Student: The target is a heme-binding protein from Saprospirales: MKNILFLFLLILICINAGKAQETQPTFDLTLQGANQIMAAAVQYATSHHAPGAAITIVDDAGTMVLMQRMDGTFLISSEISYHKAQSAALFRFPTSKLEDNINNGRFALLSTGETSLKGGIPIVYHNNVIGAIGVSGAATADQDVEIATAGLTAAFLNEQ

The starting antibody Fv is: VH: QVQLLQSGAELVRPGASVTLSCKASGYNFKKGLIHWVKQTPVRGLDWIGAFGPLVDKSASNQKVKGRAILTADKSSSTAYMELRSLTSEDSAVYYCTRAIVWEPINVWGTGTTVTVSS VL: DVLMTQTPLSLPVSLGGQASISCRSSQSLLNRYGDNIVEWYLQKPGQSPKLLIYKASNRASGVPDRFSGSGSGTDFTLKISRVETEDLGVYYCFQNFYSPPTFGGGTKLEIK

Predicted complex (target, then binder):
Amino acid sequence: MKNILFLFLLILICINAGKAQETQPTFDLTLQGANQIMAAAVQYATSHHAPGAAITIVDDAGTMVLMQRMDGTFLISSEISYHKAQSAALFRFPTSKLEDNINNGRFALLSTGETSLKGGIPIVYHNNVIGAIGVSGAATADQDVEIATAGLTAAFLNEQ
Amino acid sequence: QVQLLQSGAELVRPGASVTLSCKASGYNFKKGLIHWVKQTPVRGLDWIGAFGPLVDKSASNQKVKGRAILTADKSSSTAYMELRSLTSEDSAVYYCTRAIVWEPINVWGTGTTVTVSS
Amino acid sequence: DVLMTQTPLSLPVSLGGQASISCRSSQSLLNRYGDNIVEWYLQKPGQSPKLLIYKASNRASGVPDRFSGSGSGTDFTLKISRVETEDLGVYYCFQNFYSPPTFGGGTKLEIK
């Protein structure tokens, strides 16, 4: 009797815990959303006289959606911006956190094989990471971050 | 430490305008979003809008569309909200808050009481 | 707009007692990562709101373990064990999962 009731209670707990949905609606970054972010990032880079910028937008799996390289930007910057975006999407936080941790002595992060250079930032829509933006080839790594942040900030404000 | 210091209480007449200030310190002001939140005893907390200093752009709640003008001065790390065409329903405590664009609201200002009375 | 409905509106409690505050959202706040995007704030008299709980159940830094959050989807609960005088004030639930961000109507915790 007591063992049967305990087993029945465990089954009920598991049934309730297993009530997670088989599917869930989610938010996907659209090309139109990516274009709005890109346009704002390029506008910021131009108006703040960046010597160049390569800007990559990826989805939440780190797959490329859109990339633009401004004229005069170092050619390697396209690849680096893509890797920054991928890292930000996969880690779900800015690559500046990875760089800061490495600079503060947590060198084991290099073993992940992911790009740890600042300039990658997740695209967050209603607390969902729906993609990421990566920027490389501006005057400084801080300007890379500013360009990425400007793209996201303008897109957020436009959606309100 | 991150701080948002707001201007003092305002007593204003209906139909007038008021400008509230929010001075930020302890972080890179241009990287954050400044949100404005209204508080009344009856309705509690209501989001008014947000301003992004990095892009010099704002968004506002449809409920205050056209009356709330959100700006900032990056050199002084100060955000401003101008409320126009005030009515008694605008009597409230107004908070500025800071969020980084990829994180939720995490720092609240000291609040400014606005009283609209004839 | 997502409606956040708090109950009760007023909650009298004895010092050292327990308090339970309910928040129901008009839409699911469960994201694709299994996080419930709900925050709880406490506003003490004369003070600004302060974050207590994020993602429904995680305590913010410096928040005592007598505060606990639970719930999923549309139904969320904040519990306070062993209520102390510094816990008195108005509690708000908050969502920024859908635009615009919206708050619950508040629950005033007071000594009976």

All structures and outcomes here are computed predictions, with no experiment behind them.

Round one changes VH glycine 52 to tyrosine and VH leucine 54 to arginine, numbering each chain sequentially. The glycine grazes the target's Thr153 and Leu157; the leucine rests on its Tyr44, Thr149 and Ala150. Is affinity gained or lost?

Tutor: Predicted affinity falls sharply, with no reliable pose, so the starting design remains the current lead. Tyrosine may crowd the target helix, and charged arginine may suit that largely nonpolar patch poorly.

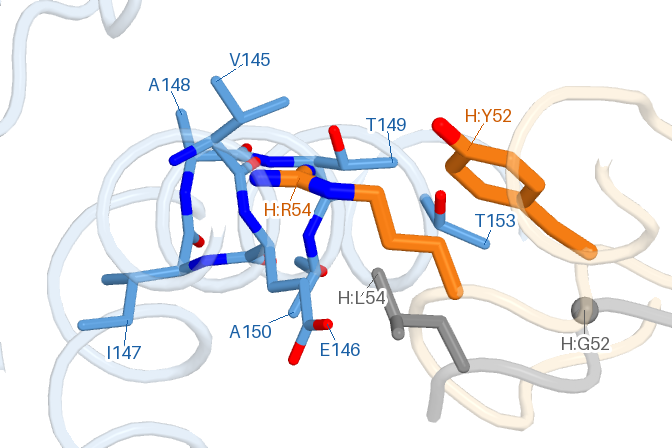
VH glycine 52 to tyrosine and leucine 54 to arginine are overlaid on the earlier pose near target Thr149 and Thr153, with old side chains gray, new ones orange and the target blue. Here and below, any dashes link polar atoms that lie close in one sampled model; the discussion ignores those that don't recur across predictions.

Student: Round two changes VH leucine 54 and valine 55 to isoleucine. The valine meets target Ala150, Thr153 and Ala154, beside the leucine's patch. Should we expect improvement?

Tutor: Yes, improvement is expected, and this becomes the current lead. Both keep their contacts, with VH Ile54 adding target Glu146 and Thr153, and VH Ile55 adding target Leu157. Isoleucine branches closer to the backbone than leucine and reaches farther than valine, so it probably fits this helix more snugly.

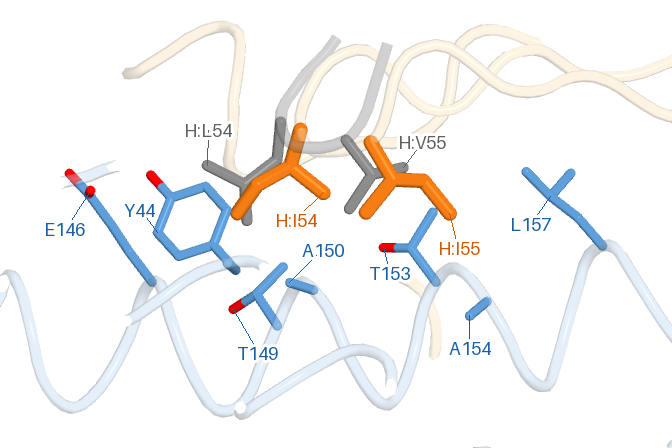
VH leucine 54 and valine 55 become isoleucines beside target Tyr44, Thr153 and Leu157.

Student: Round three changes VH lysine 57 to tryptophan and VH alanine 59 to threonine. The lysine brushes target Leu157; the alanine sits against Leu157 and Gln160. Which binds more strongly, variant or current lead?

Tutor: The current lead, by a wide predicted margin. The variant cannot be placed confidently. There may be too little room near the helix's end for one or both larger side chains.

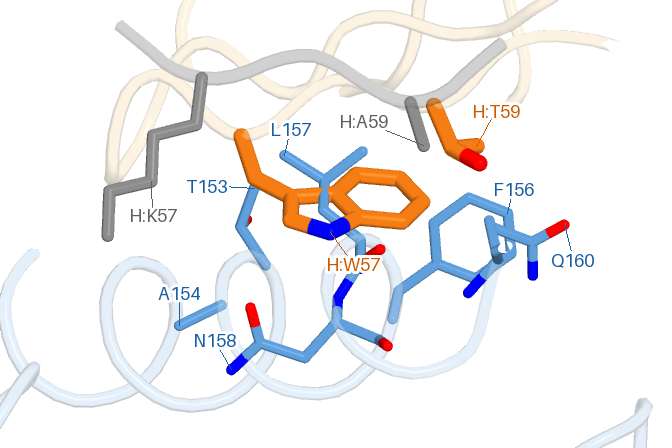
VH lysine 57 to tryptophan and alanine 59 to threonine are overlaid on the earlier pose near target Leu157 and Gln160.

Student: Round four changes VH lysine 30 to tyrosine, VL aspartate 35 to asparagine and VL phenylalanine 97 to leucine. On the target, the lysine bonds with Tyr44 and Glu146, the aspartate pairs with Arg92, and the phenylalanine meets Phe27 and His126. Tighter, looser or the same?

Tutor: Looser, in the prediction. VL Leu97 retains target His126 but loses Phe27, and the salt bridges to target Glu146 and Arg92 disappear. Neutral replacements cannot pair those charges, which plausibly contributes.

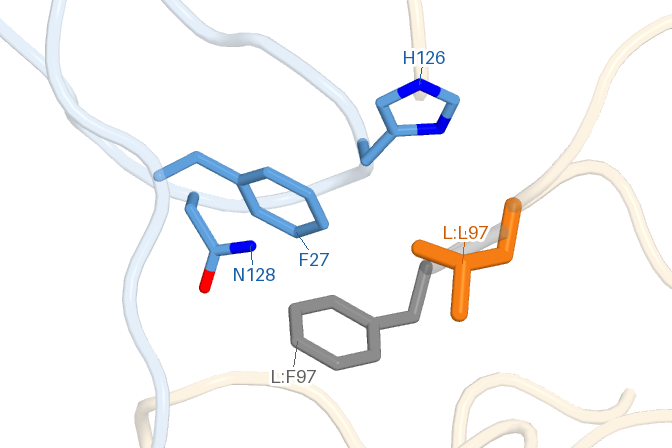
VL phenylalanine 97 becomes leucine beside target Phe27 and His126.

Student: Round five changes VH isoleucine 54 to serine, valine 101 to methionine and tryptophan 102 to leucine. On the target, the isoleucine covers the Ala150 patch, the valine skims the Leu152 area, and the tryptophan touches Pro94, Ile121 and Val124. How does the interaction change?

Tutor: It is predicted to be greatly diminished, without a dependable pose. Shrinking two hydrophobic side chains probably sacrifices packing, though methionine could also contribute.

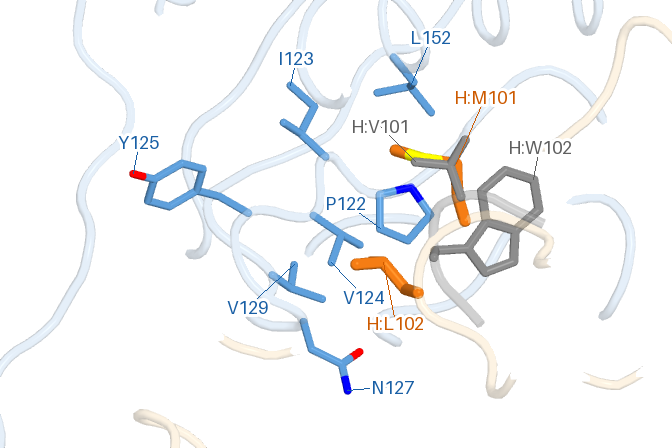
VH valine 101 to methionine and tryptophan 102 to leucine are overlaid on the earlier pose near target Val124 and Leu152.

Student: Round six pairs VH isoleucine 54 to serine with VH alanine 50 to glutamine. The alanine lightly touches target Phe156 and Leu157. Does this gain or lose affinity?

Tutor: It loses much of its predicted affinity, and no convincing pose emerges. Small, polar serine is a suspect in both rounds, but glutamine may also fit badly beside these hydrophobic residues.

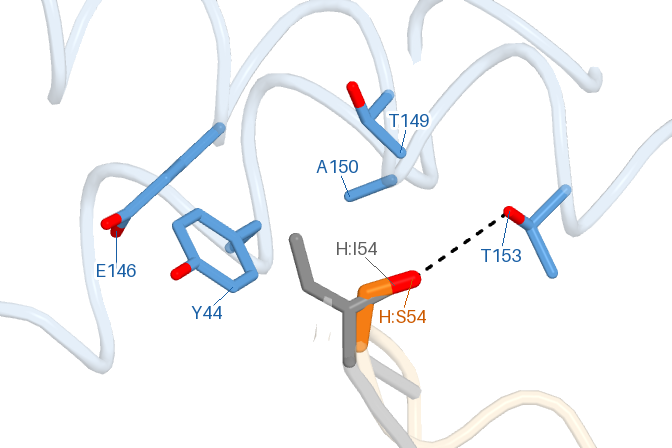
VH isoleucine 54 becomes serine near target Tyr44, Ala150 and Thr153.

Student: Round seven changes VH lysine 31 to aspartate and VH valine 101 to phenylalanine. Both touch the target only faintly, the lysine at Val145 and Thr149, the valine at Val124, Leu152, Thr153 and Phe156. Should the binder improve?

Tutor: Yes, expect improvement, and both edits join the current lead. VH Phe101 presses against target Thr149, Leu152, Thr153 and Phe156, while VH Asp31 makes no lasting contact. The ring likely fills space that valine left open, although neither edit is tested alone.

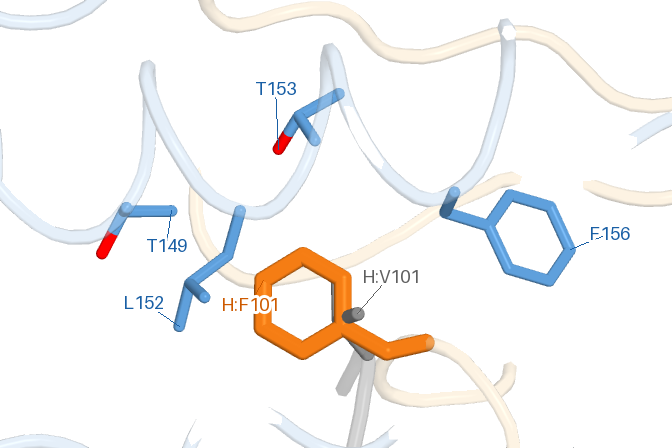
VH valine 101 becomes phenylalanine beside target Leu152, Thr153 and Phe156.

Student: Round eight changes VH isoleucine 54 to leucine, VH isoleucine 55 to valine and VL isoleucine 37 to phenylalanine. The VH pair lines the target helix, and VL Ile37 meets target Asn127. How does this rank?

Tutor: The current lead is predicted to bind far more strongly. VH Leu54 gives up target Glu146 and Thr153, and VH Val55 gives up target Ala154 and Leu157. Thinner helix packing is a likely cause, consistent with round two. VL Phe37 still meets target Asn127, leaving its share unclear.

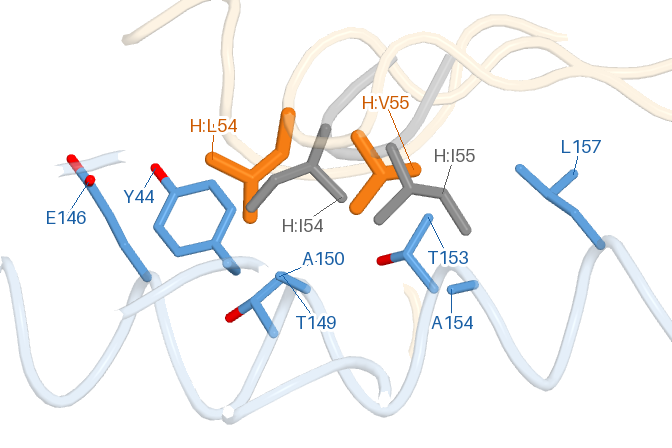
VH isoleucines 54 and 55 become leucine and valine beside target Glu146, Thr153 and Leu157.

Student: Round nine changes VH isoleucine 54 to valine, VL tyrosine 33 to glutamine and VL isoleucine 37 to asparagine. These touch the target's helix, Val129 and Asn127, respectively. What is the verdict?

Tutor: Looser binding is predicted. The shorter VH Val54 misses target Glu146. VL Gln33 keeps a hydrogen bond to target Val129's backbone but leans on Arg92 instead, and VL Asn37 retains target Asn127. Less nonpolar surface may explain the decline.

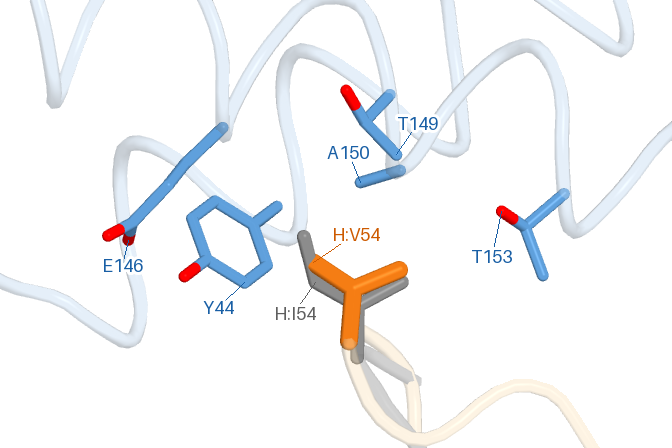
VH isoleucine 54 becomes valine beside target Tyr44, Glu146 and Thr149.

Student: Round ten changes VH proline 104 to alanine, VL asparagine 31 to phenylalanine and VL asparagine 96 to aspartate. The proline has no stable contact, VL Asn31's backbone bonds to target Gln24, and VL Asn96 grazes target His126. What happens to the interaction?

Tutor: The modelled interaction is enhanced, making this the current lead. VL Phe31 nestles against target Phe27, Tyr125 and Asn128. VL Asp96 hydrogen-bonds to target His126 through both backbone and side chain, while VH Ala104 just brushes target Asn127. Aromatic packing and a good acceptor for histidine could both help, but the credit cannot be divided.

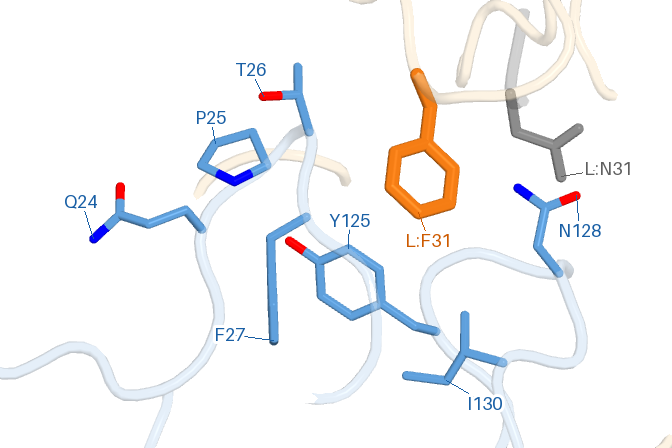
VL asparagine 31 becomes phenylalanine beside target Phe27, Tyr125 and Asn128.

Student: Round eleven changes VH phenylalanine 101 to tyrosine and VL tyrosine 98 to tryptophan. The phenylalanine lies on target Leu152, Thr153 and Phe156; VL Tyr98 has no persistent contact. Is affinity gained or lost?

Tutor: A large loss is predicted. VH Tyr101 keeps the same partners and VL Trp98 finds none, so their contacts don't explain it. Nearby, VH Trp102 leaves target Pro94 and Ile121 for Tyr125, His126 and Ala155. Perhaps accommodating the polar hydroxyl disturbs that VH loop.

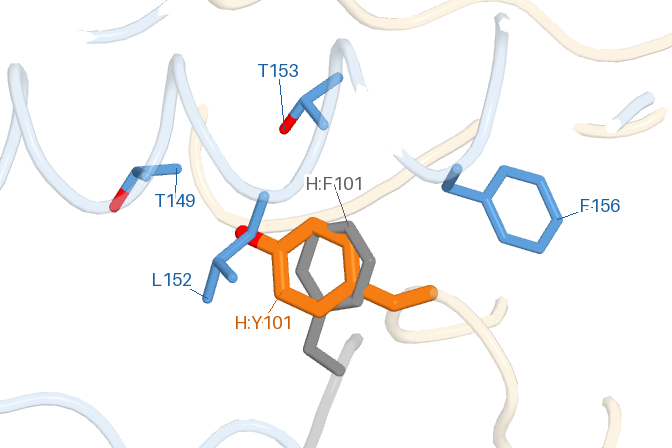
VH phenylalanine 101 becomes tyrosine near target Leu152 and Phe156, with the old binder overlaid on the new pose.

Student: Round twelve changes VH tryptophan 102 to methionine and VL phenylalanine 31 to serine. On the target, the tryptophan covers Pro94, Ile121 and Pro122, and the phenylalanine covers Phe27, Tyr125 and Asn128. Should we expect improvement?

Tutor: No, expect a steep decline. The binder shifts, VH Met102 meets target Pro122 and Val124, and VL Ser31 only skims target Gln24 and Asn127. Neither replacement offers a broad, flat ring, which these patches probably favor.

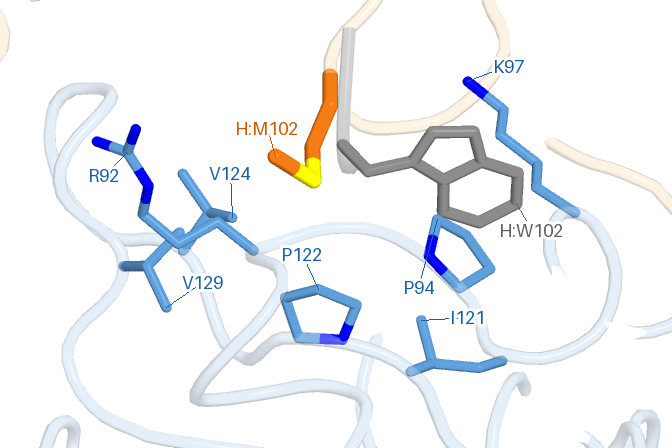
VH tryptophan 102 becomes methionine near target Pro94, Ile121 and Pro122.

Student: Round thirteen changes VH isoleucine 55 to leucine and VL aspartate 96 to histidine. The isoleucine contacts target Ala150, Thr153 and Ala154; the aspartate bonds to target His126. Which design binds more strongly?

Tutor: The prediction heavily favors the current lead and gives the variant no trustworthy pose. Bulkier histidine may disrupt the hydrogen bonding, and leucine's different branching may fit the helix less well.

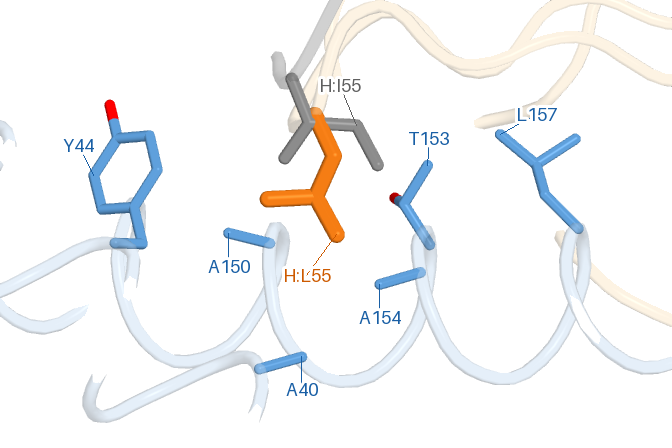
VH isoleucine 55 to leucine is overlaid on the earlier pose near target Ala150, Thr153 and Ala154.

Student: Round fourteen changes VH glutamate 103 to threonine, VL phenylalanine 97 to arginine and VL serine 99 to histidine. The glutamate has no steady partner, the phenylalanine meets target Pro25 and Tyr125, and the serine hydrogen-bonds to target Gln160. Tighter, looser or the same?

Tutor: Much looser, as computed, with no credible pose. Arginine brings charge to a ring-lined spot, and histidine may be too large for serine's place; either could be responsible.

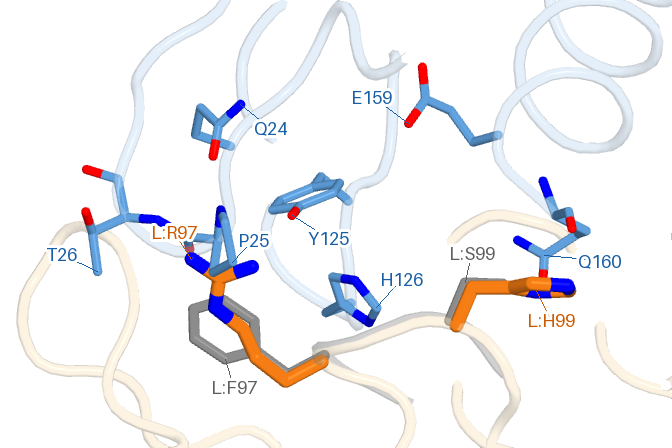
VL phenylalanine 97 to arginine and serine 99 to histidine are overlaid on the earlier pose near target Pro25, Tyr125 and Gln160.

Student: Round fifteen changes VH alanine 104 to glutamine, VL aspartate 96 to threonine and VL phenylalanine 97 to isoleucine. On the target, the alanine brushes Asn127, the aspartate holds His126, and the phenylalanine meets Pro25 and Tyr125. How is the interaction altered?

Tutor: It is greatly diminished in the prediction, and the pose moves. VH Gln104 still brushes target Asn127, while VL Thr96 and Ile97 make only glancing contact around target His126. Losing hydrogen bonds and ring packing together likely loosens this region.

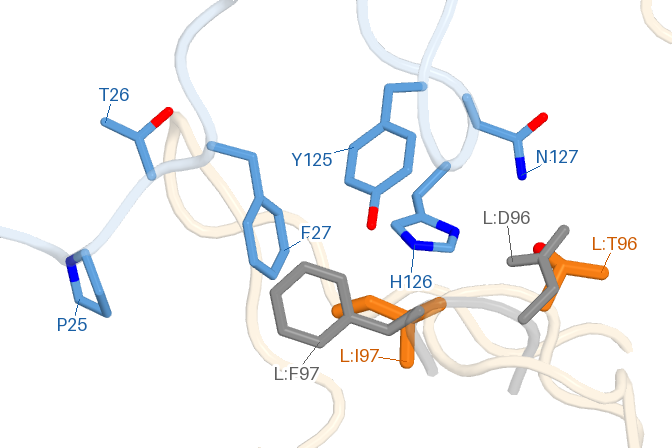
VL aspartate 96 becomes threonine and phenylalanine 97 becomes isoleucine near target Tyr125 and His126.

Student: Round sixteen changes VH alanine 59 to histidine, VH tryptophan 102 to phenylalanine and VL aspartate 35 to tyrosine. On the target, the alanine meets Leu157 and Gln160, the tryptophan covers the Ile121 patch, and the aspartate grazes Asn128. Does affinity rise or fall?

Tutor: Predicted affinity falls steeply, and the pose is unresolved. Crowding at VH 59 would fit round three, and a smaller side chain at VH 102 would fit rounds five and twelve, but neither cause is isolated.

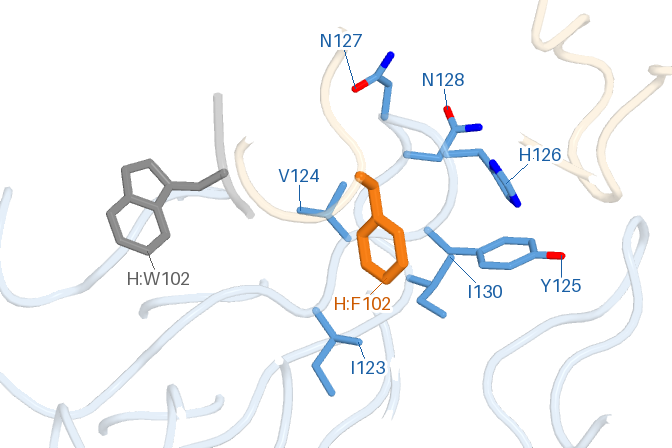
VH tryptophan 102 to phenylalanine is overlaid on the earlier pose near target Val124, Tyr125 and His126.

Student: Which design is best overall?

Tutor: The one from round ten, predicted to bind far better than the start. It carries VH Asp31, Ile54, Ile55, Phe101 and Ala104, with VL Phe31 and Asp96: VH: QVQLLQSGAELVRPGASVTLSCKASGYNFKDGLIHWVKQTPVRGLDWIGAFGPIIDKSASNQKVKGRAILTADKSSSTAYMELRSLTSEDSAVYYCTRAIFWEAINVWGTGTTVTVSS VL: DVLMTQTPLSLPVSLGGQASISCRSSQSLLFRYGDNIVEWYLQKPGQSPKLLIYKASNRASGVPDRFSGSGSGTDFTLKISRVETEDLGVYYCFQDFYSPPTFGGGTKLEIK

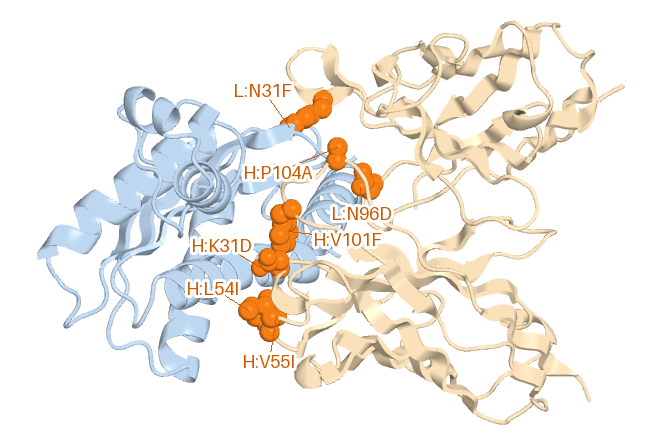
The final complex shows the target in pale blue and the binder in pale orange, with side chains that differ from the start as orange spheres.

Student: What does this target want from a binder?

Tutor: The predictions favor closely fitting hydrophobic side chains along the target helix from Thr149 to Leu157: isoleucines at VH 54 and 55, and phenylalanine at VH 101. They also favor broad rings elsewhere, with VH Trp102 on target Pro94, Ile121 and Pro122, and VL Phe31 and Phe97 around target Tyr125. Polar partners complete the interface: VL Asp96 for target His126, VH Lys30 for target Glu146, and VL Arg32 for target Asp28 and Asp60.

They disfavor bulk at VH 52 and 59, polar replacements at VH 54 and 101, and shrinking or removing those rings. Because the edits all come in groups, each single-position preference remains an inference.